# Mutating an antibody Fv against a plasmid stabilization protein

The starting design is an antibody Fv set against a plasmid stabilization system protein from Verrucomicrobiota, possibly a single domain of it.

Target: MGGYEVFMHLTVLESVPKSGAQRQRIMNFIRSLREKPDTPGDFLDKDTSLRVRQVKIVGDYAITYWVDAPVKAVMVVDVRLADN

Starting design: VH: DVQLQESGPSLVKPSQTLSLTCSVTGDSDGNDYWSWIRKFPGNRLEYMGYVDIDGFTFYNPSLKSRISITRDTSKNQYYLDLNSVTTEDTATYYCANVVLDYWGQGTLVTVSA VL: DIVLTQSPATLSVTPGNSVSLSCRASQSVENILHWYQQKSHESPRLLIKYASTLLSGIPSRFRGRGRGTRFRLSINSVETEDFGMYFCQQGELPPYTFGGGTKLEIK

Backbone model:
Amino acid sequence: MGGYEVFMHLTVLESVPKSGAQRQRIMNFIRSLREKPDTPGDFLDKDTSLRVRQVKIVGDYAITYWVDAPVKAVMVVDVRLADN
Amino acid sequence: DVQLQESGPSLVKPSQTLSLTCSVTGDSDGNDYWSWIRKFPGNRLEYMGYVDIDGFTFYNPSLKSRISITRDTSKNQYYLDLNSVTTEDTATYYCANVVLDYWGQGTLVTVSA
Amino acid sequence: DIVLTQSPATLSVTPGNSVSLSCRASQSVENILHWYQQKSHESPRLLIKYASTLLSGIPSRFRGRGRGTRFRLSINSVETEDFGMYFCQQGELPPYTFGGGTKLEIK
């Protein structure tokens, strides 16, 4: 248990599918960040404060997260249907 | 039309385990996150933790060694166990969904010898 | 943990007057801040989510604003039904902590 802690914004809990295979895939990915916080996303974006964030596509969803290495934490900040 | 109702003892002796049940009705999908929150005398609210549909939990670190939140999907019930209680655990206990727009009525639990 | 500090602790007001309640976070919570009202012998009631989004059925005299670390709840022309406790809550970082509350009471 020497890995990172994963913290989720409340909006993420609200937005993740409530059940089913896509939920399982999304939550498995999010939980895997405890052991592999440096997992690269599929692309990068920036928030309004210009923080660079990883974006990973899991099923039909985009998961946005960033790593706060000084405190050994991964912040999961958004889950939404992937834009096309 | 989601309704939540807490049930359990209103009086618990120190060192015992406080056990509460949240019964949910009117939730057609029955697969939401469920939280426990408590309100101490003096109006302080404390977020205790949640359980998700897969049975994974988050617990407030202040309670981590003593708290367990579980669910029984077949009964649409959610449970709080708080071990080794003291008089400082006297509070009104609420269950709620994770975004806190549906709350139970609350149940007062007094910890007293 | 993110600490939310609400002020004032008690606010006395004559119905018809307007008030503003403060919630300050120890670190940025972006806009993930929610406001609740709790009257005596009732469960908390969500009024405003995400700093400024008024829930359905909440009177338009309630207004929230803020982002980052400073948030305010305003009640324009307080009515007698508005007296009670008001709490802020952050959803940025679990545990999703609450402020200490502001008691709104009749002058």

Numbering is sequential along each chain. Structures and outcomes alike come from computation, not from experiment.

Heavy-chain CDR-H2 faces the target helix bearing Arg23 and Arg31. Light-chain CDR-L3 lies along target Phe7 through Leu10, and both chains meet the helical stretch from target Leu10 to Glu14. Each mutant is built on and compared with the baseline, the best design so far.

## Heavy-chain p.Asp32His

Problem: Does p.Asp32His make the binder stick better to the target?

Solution: No, predicted binding stays roughly where it was. In CDR-H1, aspartate and histidine both only graze target Lys18. A like-charge approach between light-chain Glu30 and target Asp47 disappears, without evident benefit. Asp32 stays.

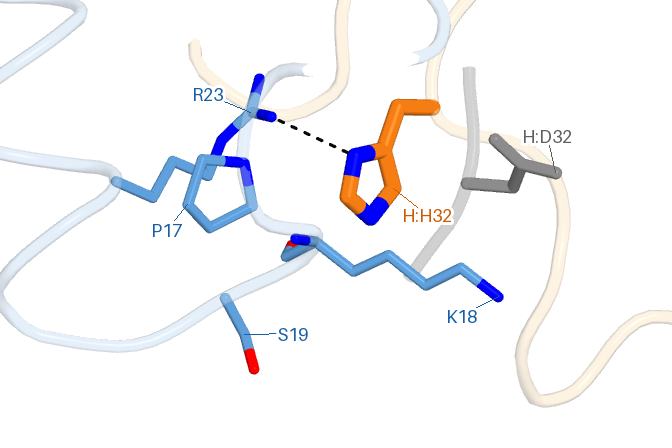
Heavy-chain p.Asp32His near target Lys18 and Arg23, with the old side chain gray, the new one orange and target residues blue. Throughout, dashed lines are the polar contacts of just the one model drawn; the discussion ignores those that don't recur across predictions.

## Heavy-chain p.Asp52His

Problem: Evaluate the effect of p.Asp52His on affinity.

Solution: Predicted affinity decreases. This CDR-H2 aspartate forms salt bridges with target Arg23 and Arg31, whereas the mutant cannot be placed reliably. A bulkier, mostly neutral histidine probably complements the arginines poorly. Asp52 stays.

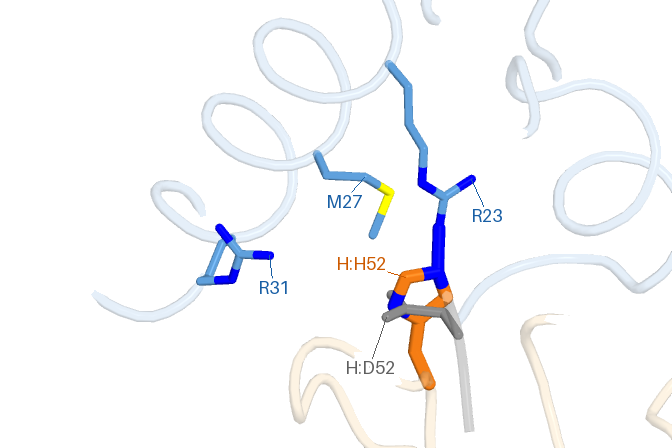
Heavy-chain p.Asp52His with target Arg23, Met27 and Arg31.

## Light-chain p.Glu92Tyr

Problem: Is the p.Glu92Tyr mutant an improvement over the baseline?

Solution: Yes, a predicted improvement. In CDR-L3, glutamate rests against target His9 and hydrogen-bonds to it. Tyrosine also lies against His9, with a backbone hydrogen bond. An aromatic ring may offer the histidine a better surface than a flexible acid does. This mutant becomes the baseline.

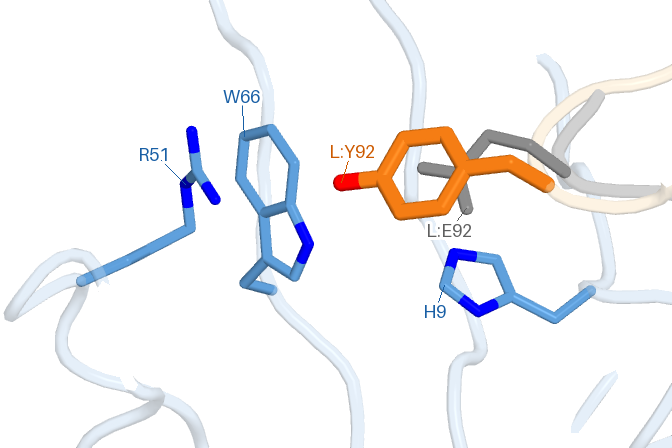
Light-chain p.Glu92Tyr with target His9, Arg51 and Trp66.

## Heavy-chain p.Tyr50Trp

Problem: Would p.Tyr50Trp hurt the binder's grip?

Solution: Yes, it is predicted to weaken binding. This CDR-H2 tyrosine touches target Leu13, and tryptophan reaches Met8 as well. Heavy-chain Tyr33 and Phe56 gain contact with target Arg23 and Met27, respectively. However, heavy-chain Ile53 loses target Arg23, light-chain Leu93 loses target Phe7, and light-chain Tyr96 loses target Leu13. The larger ring seems to unsettle its neighbors, and Tyr50 stays.

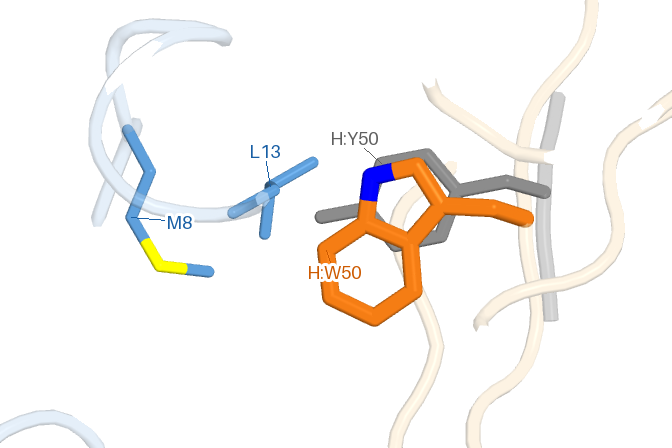
Heavy-chain p.Tyr50Trp with target Met8 and Leu13.

## Heavy-chain p.Val98Pro

Problem: Does p.Val98Pro help the binder hold the target?

Solution: No, it makes predicted binding worse. Valine in CDR-H3 nestles against target Leu13, while proline makes no lasting contact. Heavy-chain Phe56 picks up target Arg34, apparently too little to compensate. Proline may also constrain this short loop unfavorably. Val98 stays.

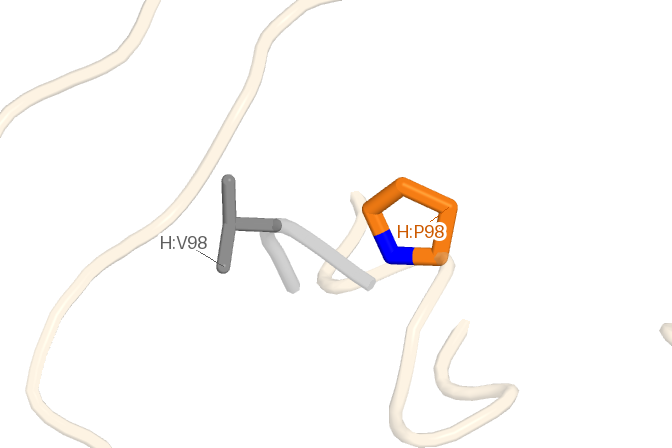
Heavy-chain p.Val98Pro, with the old binder laid onto the new pose and no target residue near enough to draw.

## Light-chain p.Leu93Ile

Problem: Evaluate the effect of p.Leu93Ile on affinity.

Solution: There is no discernible effect on predicted affinity. This CDR-L3 leucine touches the target strand residues Phe7 and Met75, and isoleucine keeps only Met75. A similarly sized hydrophobic side chain seems sufficient. Leu93 stays.

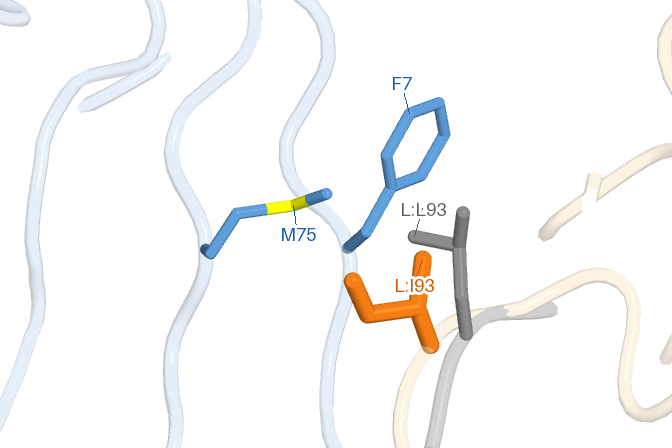
Light-chain p.Leu93Ile with target Phe7 and Met75.

## Light-chain p.Tyr96His

Problem: Is the p.Tyr96His mutant an improvement over the baseline?

Solution: No, it is a large predicted step backward. This CDR-L3 tyrosine hydrogen-bonds to the backbone of target Met8 and presses against target Leu10 and Leu13. The mutant has no dependable pose. Shorter and more polar, histidine probably cannot both reach that backbone and cover the leucines. Tyr96 stays.

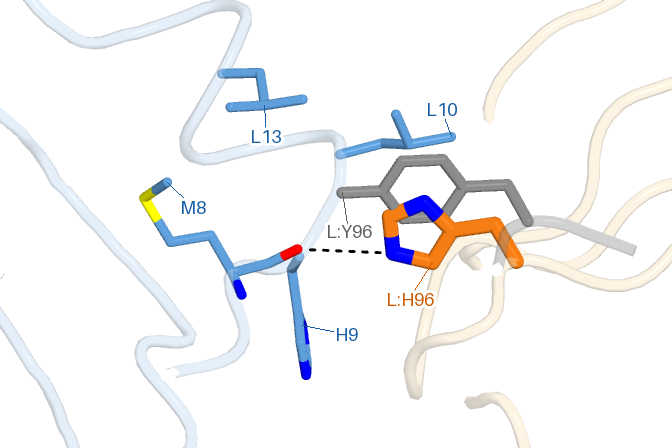
Light-chain p.Tyr96His with target Met8, Leu10 and Leu13.

## Light-chain p.Tyr92Phe

Problem: Would p.Tyr92Phe hurt the binder's grip?

Solution: No, binding is expected to hold steady. Phenylalanine preserves both the packing and the backbone hydrogen bond with target His9. This suggests that the ring matters here and the hydroxyl is dispensable. Tyr92 stays.

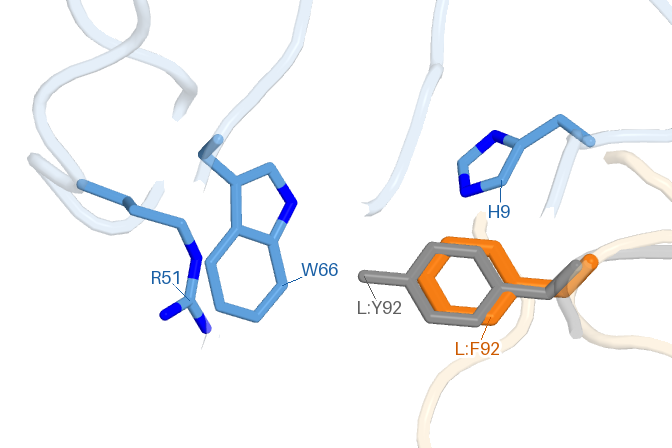
Light-chain p.Tyr92Phe with target His9, Arg51 and Trp66.

## Heavy-chain p.Phe56Tyr

Problem: Does p.Phe56Tyr make the binder stick better?

Solution: No, modelled binding is about the same. Either ring at this CDR-H2 position lies against target Arg31. Aromatic faces generally suit arginine's flat, charged end, and the hydroxyl adds no evident interaction. Phe56 stays.

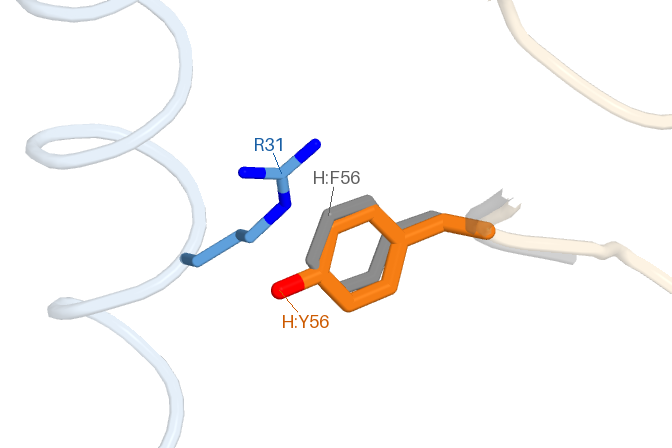
Heavy-chain p.Phe56Tyr with target Arg31.

## Heavy-chain p.Phe56Thr

Problem: Evaluate the effect of p.Phe56Thr on affinity.

Solution: Computed affinity decreases. Where phenylalanine leans on target Arg31, threonine merely brushes Arg31 and Arg34. It probably lacks the reach and broad surface that both aromatic residues provide. Phe56 stays.

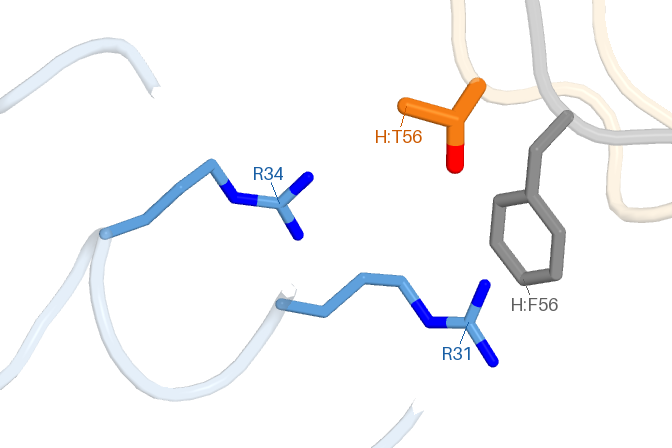
Heavy-chain p.Phe56Thr with target Arg31 and Arg34.

## Light-chain p.Tyr50Phe

Problem: Is the p.Tyr50Phe mutant an improvement over the baseline?

Solution: No, it is a predicted step backward. This CDR-L2 tyrosine sits against target Thr11 and hydrogen-bonds to target Glu14. Phenylalanine keeps the packing but loses the bond, and a wholly nonpolar group may be a poor neighbor for the carboxylate. Tyr50 stays.

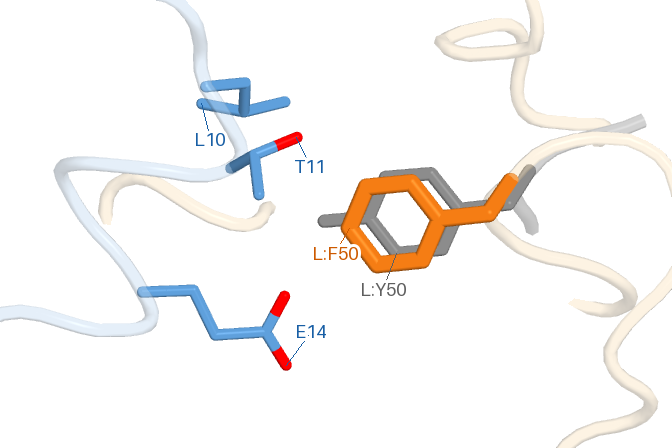
Light-chain p.Tyr50Phe with target Thr11 and Glu14.

## Heavy-chain p.Asp32Glu

Problem: Would p.Asp32Glu hurt the binder's grip?

Solution: No, predicted binding holds steady. In the current baseline, Asp32 touches target Lys18 and forms salt bridges with Lys18 and Arg23. Glutamate keeps only the packing against Lys18. Since histidine was tolerated too, these bridges may contribute little. Asp32 stays.

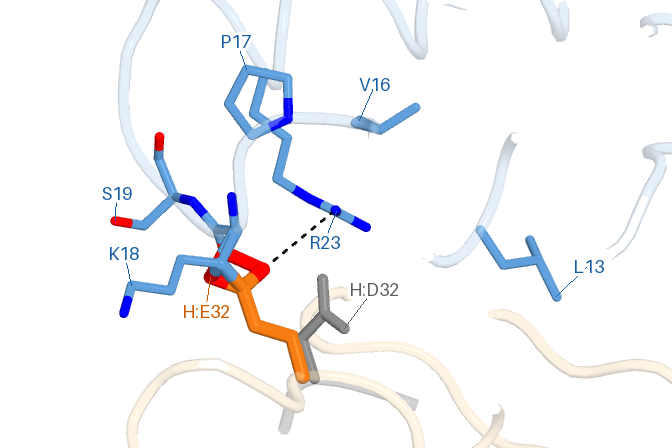
Heavy-chain p.Asp32Glu with target Lys18 and Arg23.

## Heavy-chain p.Phe56Gly

Problem: Does p.Phe56Gly help the binder hold the target?

Solution: No, it makes modelled binding worse. Glycine gives up the packing against target Arg31 and finds no stable contact in its place. Together with the threonine and tyrosine mutants, this points to a need for a large, flat side chain. Phe56 stays.

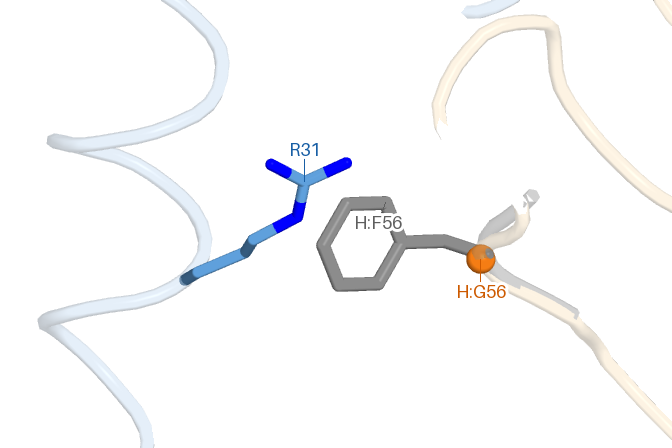
Heavy-chain p.Phe56Gly with target Arg31.

## Light-chain p.Tyr50Lys

Problem: Evaluate the effect of p.Tyr50Lys on affinity.

Solution: Predicted affinity shows no discernible change. Like phenylalanine, lysine keeps contact with target Thr11 and loses the hydrogen bond to target Glu14, so that bond alone cannot explain the outcomes. Lysine's positive charge may compensate near the glutamate, although no salt bridge appears. Tyr50 stays.

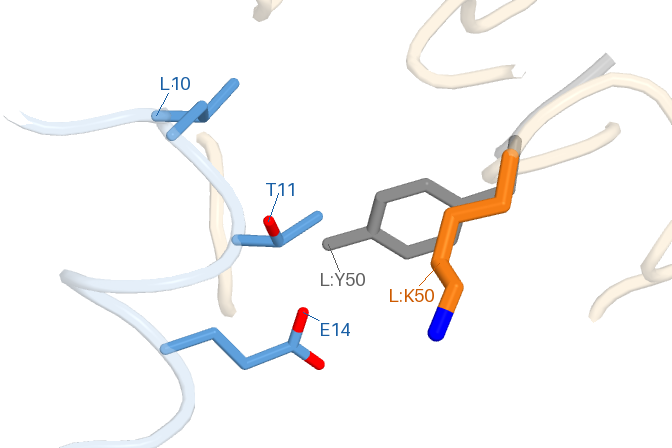
Light-chain p.Tyr50Lys with target Thr11 and Glu14.

## Light-chain p.Pro94Leu

Problem: Is the p.Pro94Leu mutant an improvement over the baseline?

Solution: No, it is predicted to be far worse. Proline rests on target Phe7, and the mutant's position on the target is uncertain. Leucine is hydrophobic too, so the cause may be its bulk or the loss of proline's hold on the shape of CDR-L3. Pro94 stays.

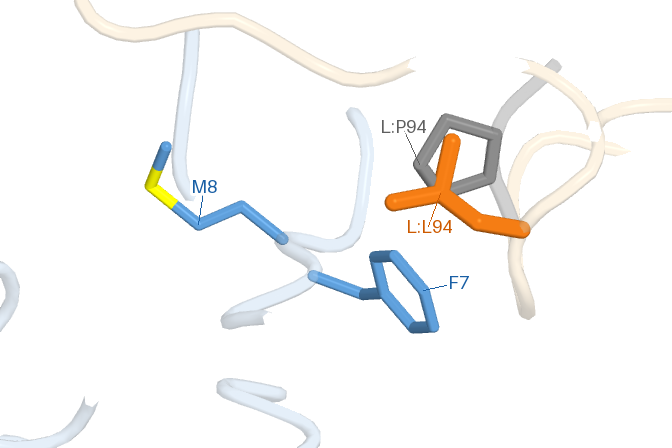
Light-chain p.Pro94Leu with target Phe7 and Met8.

## Heavy-chain p.Asp54Arg

Problem: Would p.Asp54Arg hurt the binder's grip?

Solution: Yes, it is expected to weaken binding greatly. In the baseline, this CDR-H2 aspartate makes a salt bridge with target Arg23 and a hydrogen bond to target Gln24. No reliable pose emerges for the mutant. A long, positive side chain is probably repelled by this arginine-rich helix. Asp54 stays.

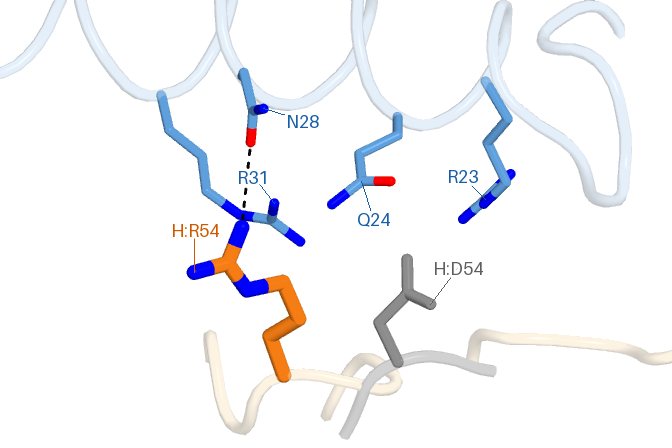
Heavy-chain p.Asp54Arg with target Arg23, Gln24 and Arg31.

## Heavy-chain p.Tyr33Phe

Problem: Does p.Tyr33Phe make the binder stick better?

Solution: Yes, it greatly improves predicted binding. In the baseline, this CDR-H1 tyrosine touches target Leu13, and phenylalanine adds target Met27. Heavy-chain Phe56 gains packing against target Met8 and Met27, as does heavy-chain Asp32 against target Arg23. Removing the hydroxyl plausibly lets the ring settle into a hydrophobic patch and draws its neighbors closer. This mutant becomes the baseline.

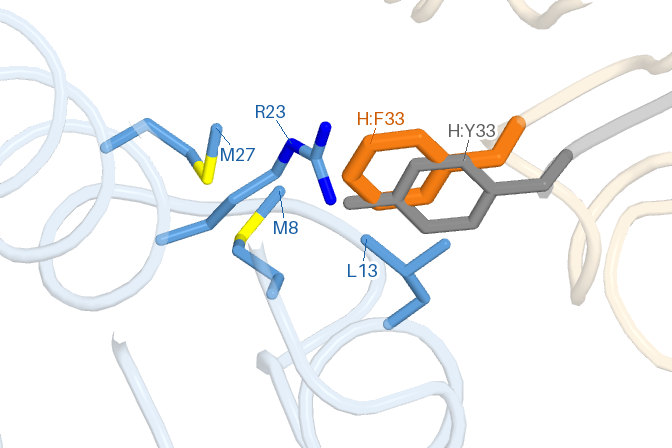
Heavy-chain p.Tyr33Phe with target Met8, Leu13, Arg23 and Met27.

## What this target wants from a binder

The best design carries light-chain p.Glu92Tyr and heavy-chain p.Tyr33Phe. It is predicted to bind far better than the starting design, with moderate confidence in the modelled interface.

Final design: VH: DVQLQESGPSLVKPSQTLSLTCSVTGDSDGNDFWSWIRKFPGNRLEYMGYVDIDGFTFYNPSLKSRISITRDTSKNQYYLDLNSVTTEDTATYYCANVVLDYWGQGTLVTVSA VL: DIVLTQSPATLSVTPGNSVSLSCRASQSVENILHWYQQKSHESPRLLIKYASTLLSGIPSRFRGRGRGTRFRLSINSVETEDFGMYFCQQGYLPPYTFGGGTKLEIK

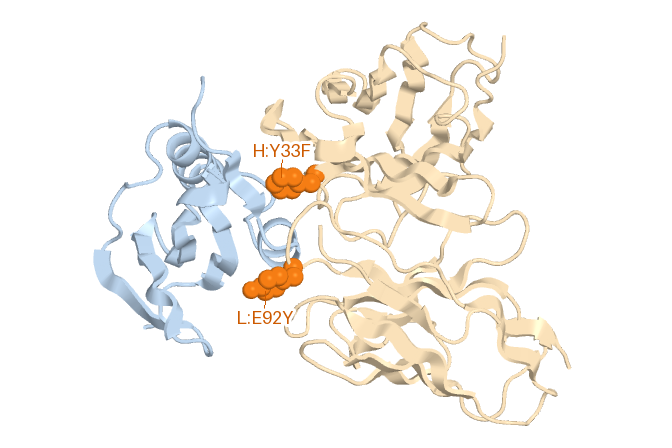
The final complex, with the target pale blue, the binder pale orange and side chains that differ from the start as orange spheres.

The predictions favor closely fitted hydrophobic cover for target Leu13 and Met27. On the heavy chain, that means phenylalanine at 33, with tyrosine at 50 and valine at 98 also meeting the leucine. Along the target's arginine-rich helix, they favor aspartates at heavy-chain 52 and 54 and an aromatic ring at 56.

On the light chain, they favor an aromatic residue at 92 against target His9, proline at 94 against target Phe7, and tyrosine at 96 to join the backbone of target Met8 while covering its neighboring leucines. Near target Glu14, light-chain 50 does best with a polar or positive tip, as in tyrosine or lysine. Heavy-chain 32 and light-chain 93 tolerate the replacements tried.

The predictions argue against histidine or arginine in place of the CDR-H2 aspartates, and against tryptophan at 50, small residues at 56 or proline at 98 in the heavy chain. In the light chain, they disfavor phenylalanine at 50, leucine at 94 and histidine at 96.